The surface that this nanobody covers is a patch of helices and connecting loops on a transcriptional regulator from an uncultured Jannaschia species. All structures and binding effects described here come from computation, and none has been measured.

The target, which may be a single domain of the full protein: MNLVQLRMARAGLGWSQERLAEAADMSLYAYKGVEEGRWLGMELYMSRLRAALEQAGITFLDDDGSGFGVRRKGASGAEVWRHLSVR

The starting nanobody (VHH): QVQLQESGGGLVQAGGSLRLSCAASGHTSSIFAMGWFRQAPGKEREFVGAIELRGGSTSYADSVKDRFTISRDNAKNTVYLEMNNLKPEDTAVYYCAAQLSPFGNPRRERFYDYWGQGTQVTVSS

In silico complex, binder last:
């Protein structure tokens, strides 16, 4: 999971930074630093954030030639967001 | 190397108000957050509220939200818990605690490194 996917997933759920920080058992200060790219060596916290978002119905999509992104499980189908390279 | 001293506890009638103080000393510049916890007889210690000393962000347990307010006096290294509309179920020993690491969730007692000895609050009906 990269920072673009993190922001996509939170926005796709309609969650505040506070709500996601709480779900990942983090301080809001630490979470804001993650979203801003301020922290080095945050693998543990990135893992907890990924787990919290997956539990909320997010699937992280690796770049398979269509760009990386996220999918949300919806009532009437999947919603997919992708970060596409602009050339 | 942080010491915490609570004060301001006592006996108060239901509907009344009380302000607790927590004075921090020692390496106080290393403190990220100050929290208030409480323990009633025969119950587990529970989160009441916390303040992040950077930016002043506060959080509260649902049971005390809108009745309790946490504030800080930066010049005195002191945090306050202002308790209004007190109820008999607020009767407990109240503990002040300090969290050094900025990463742990301030609502969880496991992330607090230093603790005061507690102050008794008793709310009579």
């Amino acid at each position: 999971m990269n920072l673009v996917q993190l922001r996509m997933a939170r926005a796709g759920l309609g969650w505040s930074q506070e709500r996601l920080a709480e779900a990942a058992d983090m301080s809001l200060y630490a979470y804001k630093g993650v979203e801003e790219g301020r922290w080095l060596g945050m693998e543990l916290y990135m893992s907890r954030l990924r787990a919290a978002l997956e539990q909320a119905g997010i699937t992280f999509l690796d770049d398979d030639g269509s760009g990386f992104g996220v999918r949300r499980k919806g009532a009437s189908g999947a919603e997919v967001w992708r970060h596409l390279s602009v050339r | 190397q942080v010491q915490l001293q609570e004060s301001g506890g006592g006996l108060v009638q239901a509907g009344g108000s009380l302000r607790l103080s927590c004075a921090a000393s020692g390496h106080t510049s290393s403190i990220f957050a100050m929290g208030w916890f409480r323990q009633a007889p025969g119950k587990e210690r529970e989160f009441v509220g916390a303040i992040e000393l950077r930016g002043g962000s506060t959080s509260y347990a649902d049971s005390v939200k809108d009745r309790f307010t946490i504030s800080r006096d930066n010049a005195k290294n002191t945090v306050y818990l202002e308790m209004n509309n007190l109820k008999p179920e607020d009767t407990a020993v109240y503990y002040c605690a300090a969290q050094l690491s900025p990463f742990g969730n301030p609502r969880r007692e496991r992330f607090y490194d230093y603790w005061g000895q507690g102050t008794q609050v008793t709310v009579s009906s």

Numbering runs sequentially along each chain rather than following an antibody scheme. The target's helices contribute Glu22, Leu28, Tyr29, Ala30, Val34, Tyr45 and Arg48 to the patch, and its loops contribute Asp25, Met26, Ser27, Trp39, Leu40, Gly41 and Met42. Every replacement is in the binder, and each trial is built on and compared with the best design so far. At first that is the starting nanobody, which cannot be placed reliably on the target.

Trial 1 is F32W in CDR1, where the original phenylalanine has no known partner. Affinity is expected to stay about the same. The placement remains uncertain with the larger ring, so there are no contacts to interpret.

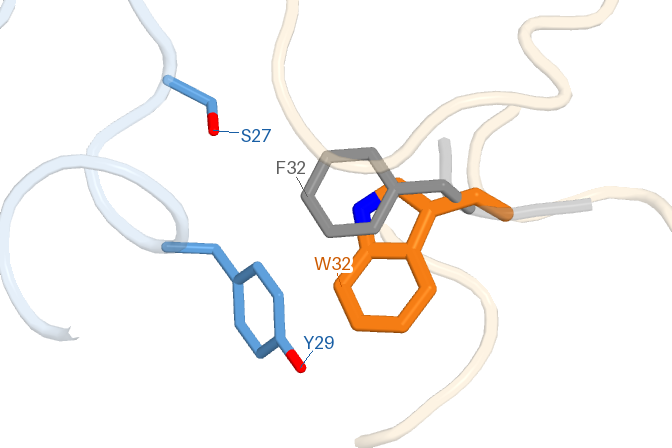
F32W with target Ser27 and Tyr29, showing the old side chain in gray, the new one in orange and target residues in blue. The close-ups each come from a single predicted structure, whose polar contacts are dashed; a bond that most other predictions lack is treated as absent in the text.

Trial 2, R107F, exchanges a CDR3 arginine of undetermined contacts for an aromatic residue. This is expected to reduce affinity. The variant has no dependable position on the target either. Losing the positive charge may be the cost, though no modelled contact confirms it.

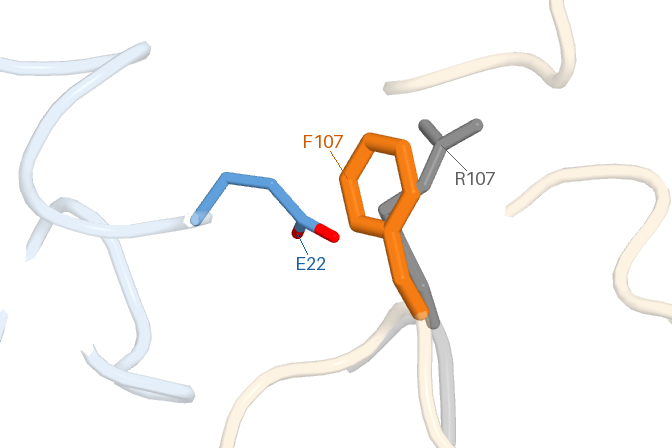
R107F with target Glu22.

Trial 3 moves to CDR2 with R54S, shortening an arginine whose contacts are likewise unknown. No real change in affinity is expected. The binder still does not settle on a site.

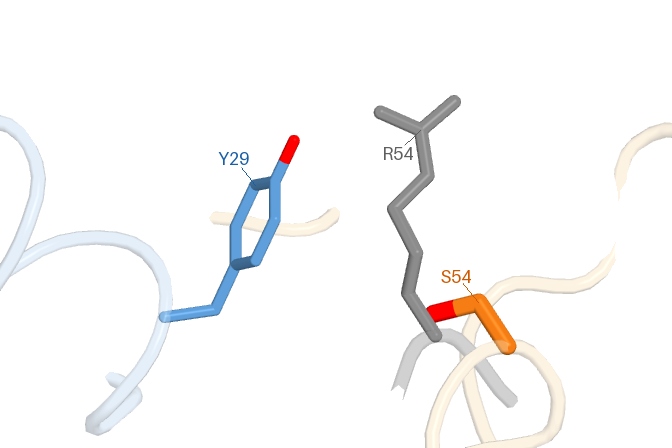
R54S with target Tyr29.

Trial 4 combines two CDR3 replacements, G104K/F111L, at residues that cannot yet be assigned partners. Together they are expected to reduce affinity. The complex stays poorly defined, and the loss cannot be divided between the added lysine and the removed ring.

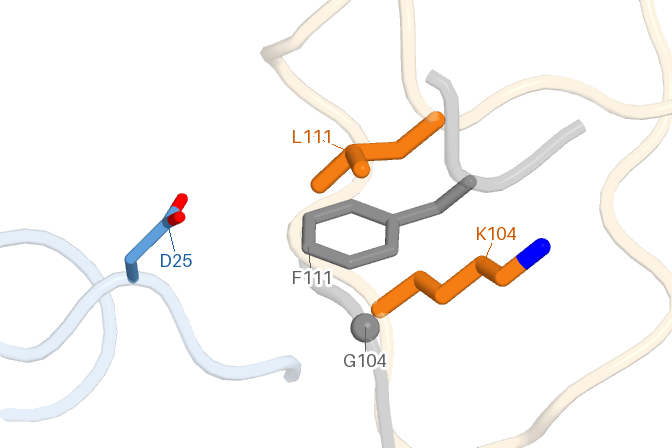
G104K/F111L with target Asp25.

Trial 5, G104S, gives the same unplaced glycine a small polar side chain. Expected affinity is essentially unchanged. Ser104 only grazes target Met26, Ser27 and Tyr45, which is probably too little contact to matter.

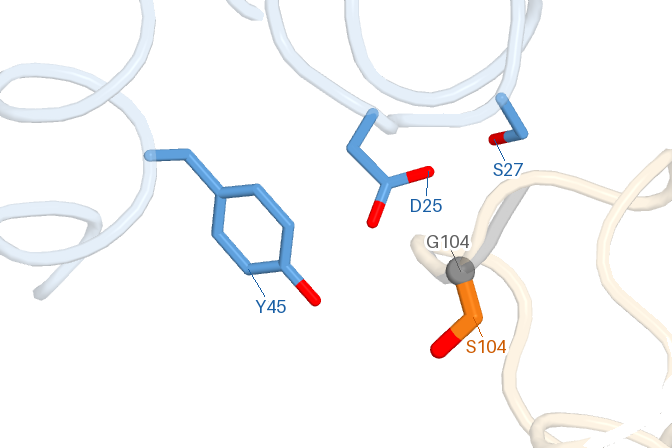
G104S with target Asp25, Ser27 and Tyr45.

Trial 6 is R110K, at another CDR3 arginine without established contacts. The replacement is expected to leave affinity about where it was. Lys110 forms a salt bridge with target Asp25, but arginine can pair with a carboxylate too, so lysine may offer nothing extra.

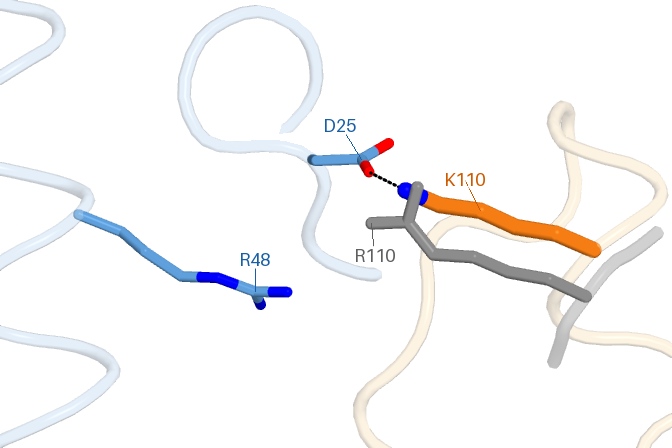
R110K with target Asp25 and Arg48.

Trial 7, R54K, keeps the charge of the CDR2 arginine, whose partners remain undefined. Little difference in affinity is expected. The lysine just brushes target Tyr29.

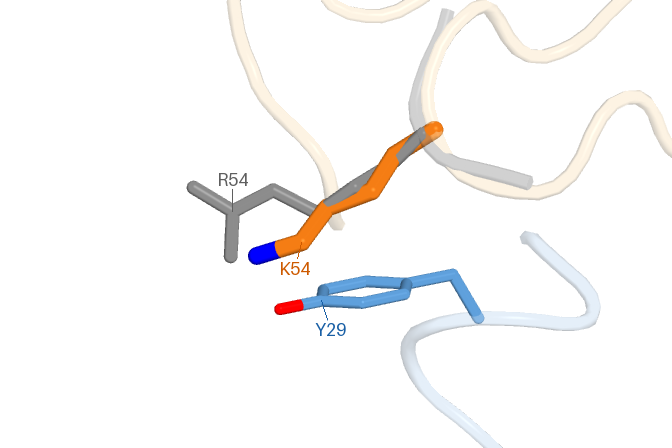
R54K with target Tyr29.

Trial 8 puts a short, branched side chain in place of that same arginine, with R54T. Again affinity is expected to hold steady, and no reliable placement emerges. With serine, lysine and threonine all comparable to arginine, position 54 seems to matter little in the starting design.

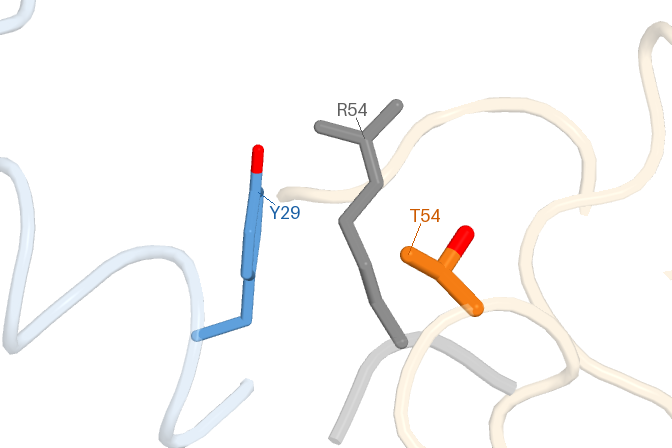
R54T with target Tyr29.

Trial 9, P102L, replaces a CDR3 proline whose contacts are unresolved. The expected effect on affinity is neutral. Leucine frees the backbone from the proline ring and adds hydrophobic bulk, but the binder's position stays in doubt.

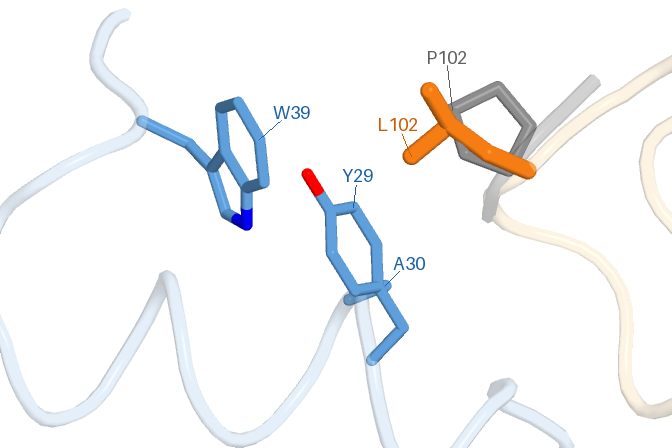
P102L with target Tyr29, Ala30 and Trp39.

Trial 10 is R107K, another replacement of the arginine at 107, which still has no assigned partner. It is expected to enhance affinity, and the variant becomes the best design so far. Lys107 makes a salt bridge with target Glu22. An acidic neighbor would account for phenylalanine faring poorly here. Charge cannot be the whole reason, since arginine is also positive, and lysine's slimmer, more flexible tip may simply fit better.

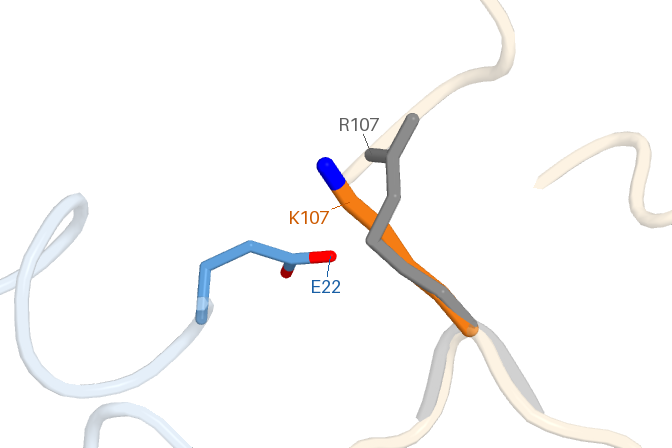
R107K with target Glu22.

Trial 11, R108D, reverses the charge of a CDR3 arginine that forms a salt bridge with target Asp25 in the design carrying Lys107. A large reduction in affinity is expected. The binder can no longer be positioned with confidence, probably because an attraction has turned into repulsion beside target Asp25 and Glu22.

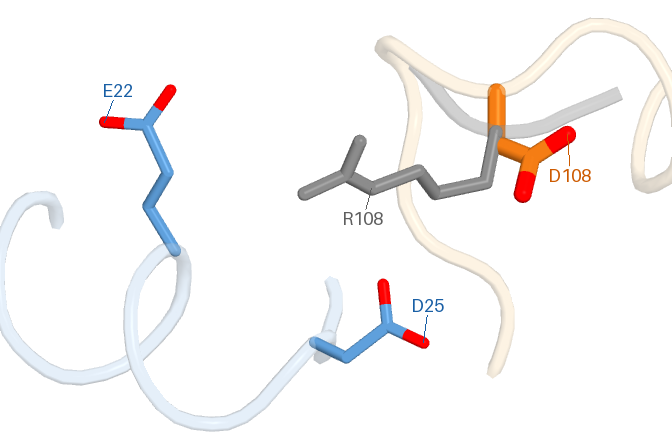
R108D with target Glu22 and Asp25.

Trial 12 is P102F. The proline now rests against target Tyr29 and makes a backbone hydrogen bond to Ser27. Affinity is expected to remain much the same. Phe102 keeps both interactions and also reaches target Ala30 and Trp39. The contacts do not explain why this brings no gain, but as with leucine, extra bulk at 102 goes unrewarded.

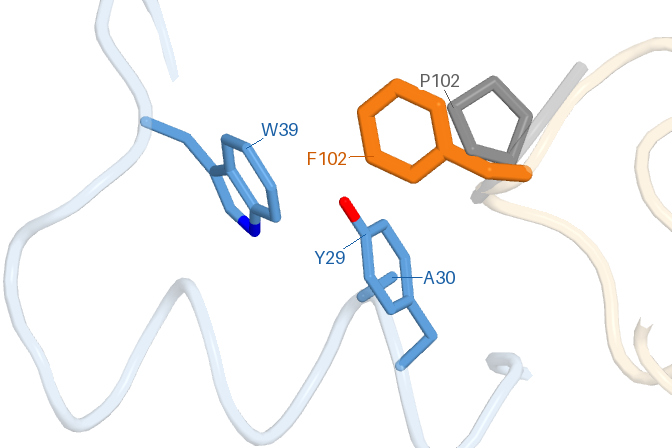
P102F with target Tyr29, Ala30 and Trp39.

Trial 13, F103W, enlarges the next CDR3 residue. Phe103 lies against target Ala30, Trp39, Met42 and Tyr45, and its backbone hydrogen-bonds to the backbone of Ser27. The replacement is expected to enhance affinity greatly, and it joins Lys107 in the best design so far. Trp103 retains those interactions and extends to target Met26, Val34 and Gly41. These residues line a largely nonpolar pocket, which the broader indole ring probably fills more completely than a phenyl ring does.

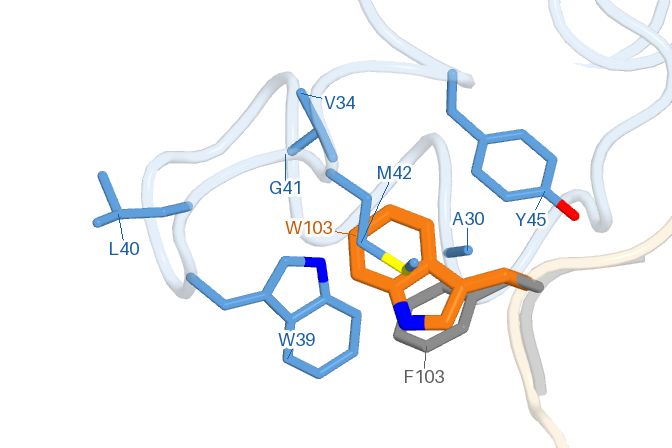
F103W with target Ala30, Val34, Trp39, Leu40, Gly41, Met42 and Tyr45.

Trial 14 pairs P102V/F111Y. Pro102 still touches target Tyr29 and bonds to Ser27 through its backbone, while Phe111 leans on target Asp25. The pair is expected to enhance affinity, and both replacements are carried forward. Val102 makes the same contacts as proline. Tyr111 stays against Asp25 and adds hydrogen bonds to it and to target Arg48, and binder Arg108 gains a salt bridge with Glu22. A hydroxyl can both donate and accept hydrogen bonds, which suits a spot between an acid and a base. That is a plausible source of the gain, but neither replacement is tested alone.

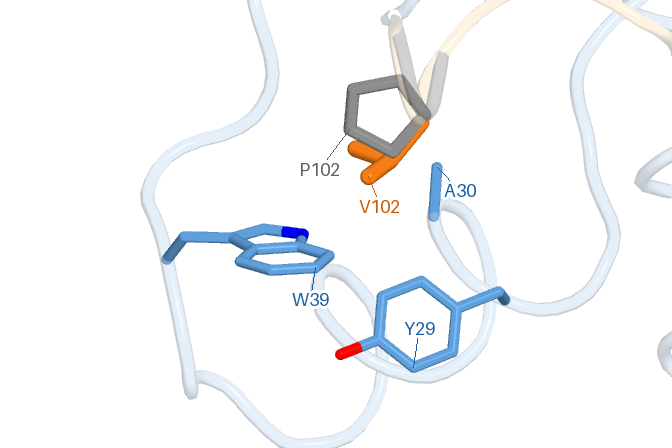
P102V with target Tyr29, Ala30 and Trp39.

Trial 15, R108P, removes the arginine that now bridges to both target Glu22 and Asp25. This is expected to reduce affinity sharply. Pro108 makes only glancing contact with Asp25, and binder Arg54 loses its contact with target Tyr29. Proline may also distort the loop, but its shared outcome with aspartate suggests that the positive side chain is what counts.

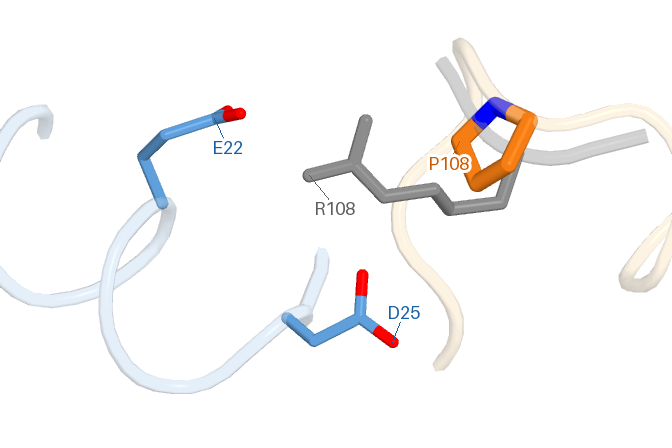
R108P with target Glu22 and Asp25.

Trial 16 is N105H in CDR3. Asn105 hydrogen-bonds to target Glu22 and Asp25, makes a backbone-to-backbone hydrogen bond with Asp25, and sits snugly against Asp25 and Met26. With histidine, reduced affinity is expected. His105 keeps the backbone bond and touches Glu22, Asp25 and Met26, but the other hydrogen bonds disappear, as does the salt bridge from binder Arg108 to Glu22. The ring apparently cannot reproduce the bonding geometry of the small amide.

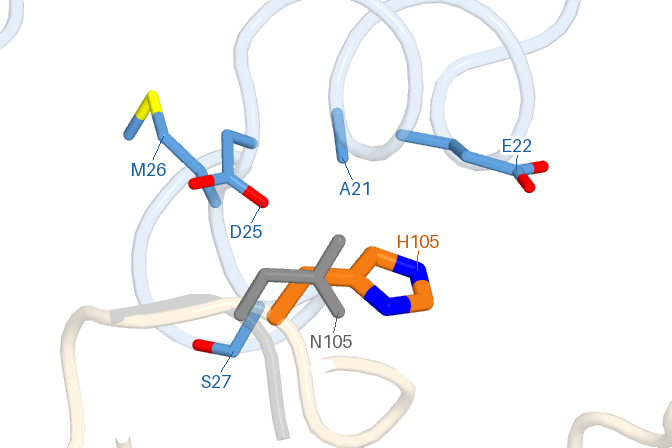
N105H with target Ala21, Glu22, Asp25, Met26 and Ser27.

Trial 17, N105T/Y111F, changes that asparagine, bonded to target Glu22 and Asp25, along with the tyrosine bonded to Asp25 and Arg48. The combination is expected to reduce affinity. Thr105 keeps only its backbone bond and its contact with Asp25, while Phe111 merely skims target Asp25, Tyr45 and Arg48. Binder Arg108 again loses Glu22. Both positions give up hydrogen bonds, so either or both may be responsible.

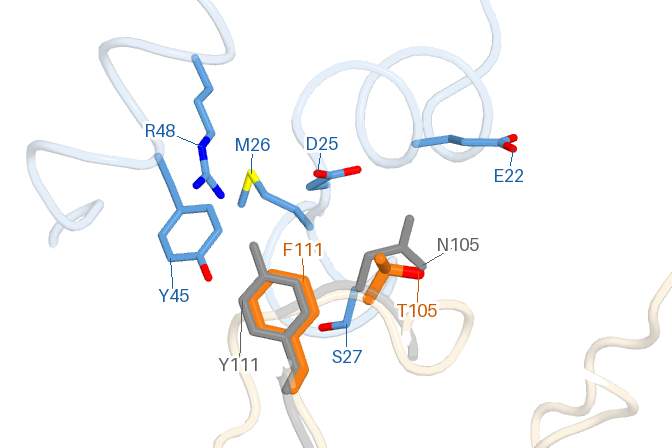
N105T/Y111F with target Glu22, Asp25, Met26, Ser27, Tyr45 and Arg48.

Trial 18, N105K, puts a positive charge where the asparagine hydrogen-bonds to target Glu22 and Asp25. The replacement is expected to reduce affinity severely. Lys105 touches Glu22, Asp25 and Met26 but forms no salt bridge, and even the backbone bond is lost. Binder Arg108 parts from Glu22, and Arg54 from Tyr29. Together with the histidine and threonine variants, this suggests that the position depends on precisely placed hydrogen bonds, for which charge is no substitute.

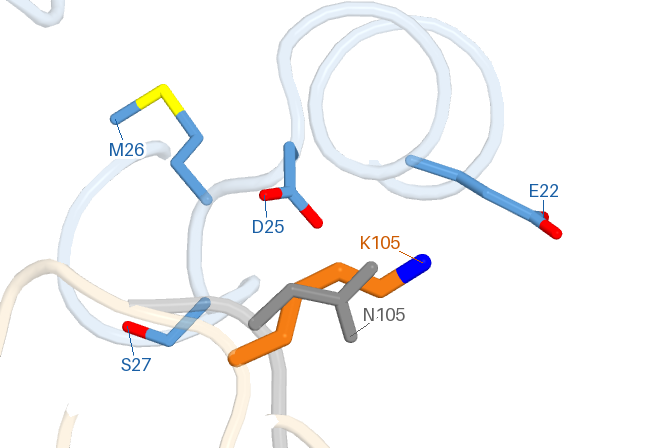
N105K with target Glu22, Asp25, Met26 and Ser27.

The best design overall is that of trial 14, carrying P102V/F103W/R107K/F111Y. It is expected to have far higher affinity than the starting nanobody, although its predicted interface is only moderately confident.

Its sequence: QVQLQESGGGLVQAGGSLRLSCAASGHTSSIFAMGWFRQAPGKEREFVGAIELRGGSTSYADSVKDRFTISRDNAKNTVYLEMNNLKPEDTAVYYCAAQLSVWGNPKRERYYDYWGQGTQVTVSS

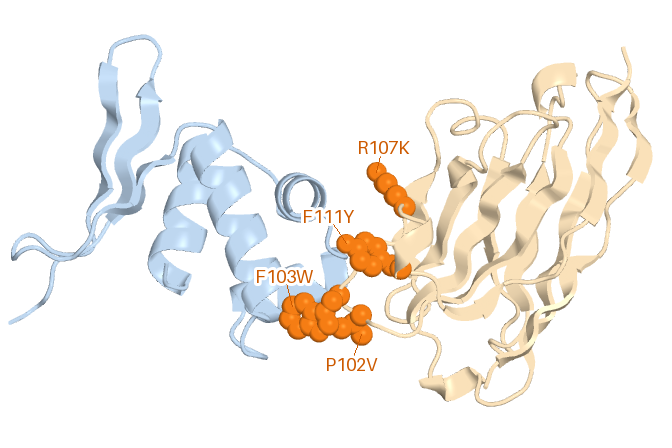
The whole final complex, with the target in pale blue, the binder in pale orange and the side chains that differ from the start as orange spheres.

Against this target, the predictions favor an interface carried by CDR3, with an aromatic anchor beside a polar network. The anchor is binder Trp103, in the pocket formed by target Met26, Ala30, Val34, Trp39, Gly41, Met42 and Tyr45. Backbone hydrogen bonds run from binder positions 102 and 103 to target Ser27, and from 105 to Asp25.

Around target Glu22 and Asp25, the favored binder residues are lysine at 107, arginine at 108 and a neutral asparagine at 105. Position 110 pairs with Asp25, and lysine and arginine fare alike there in the starting design, although Arg110 ends up near the like charge of target Arg48. Tyrosine at 111 links Asp25 and Arg48, with its benefit seen only alongside Val102. Binder positions 32, 54 and 102 rest on target Tyr29 and appear tolerant of the side chains tried, so enlarging 32 or 102 offers no predicted advantage.

The predictions argue against an acid or proline at 108, phenylalanine at 107, and histidine or lysine at 105, as well as the pairs G104K/F111L and N105T/Y111F. They favor positive charge where it can form a salt bridge with the target's acids, provided it does not displace the hydrogen bonds of Asn105.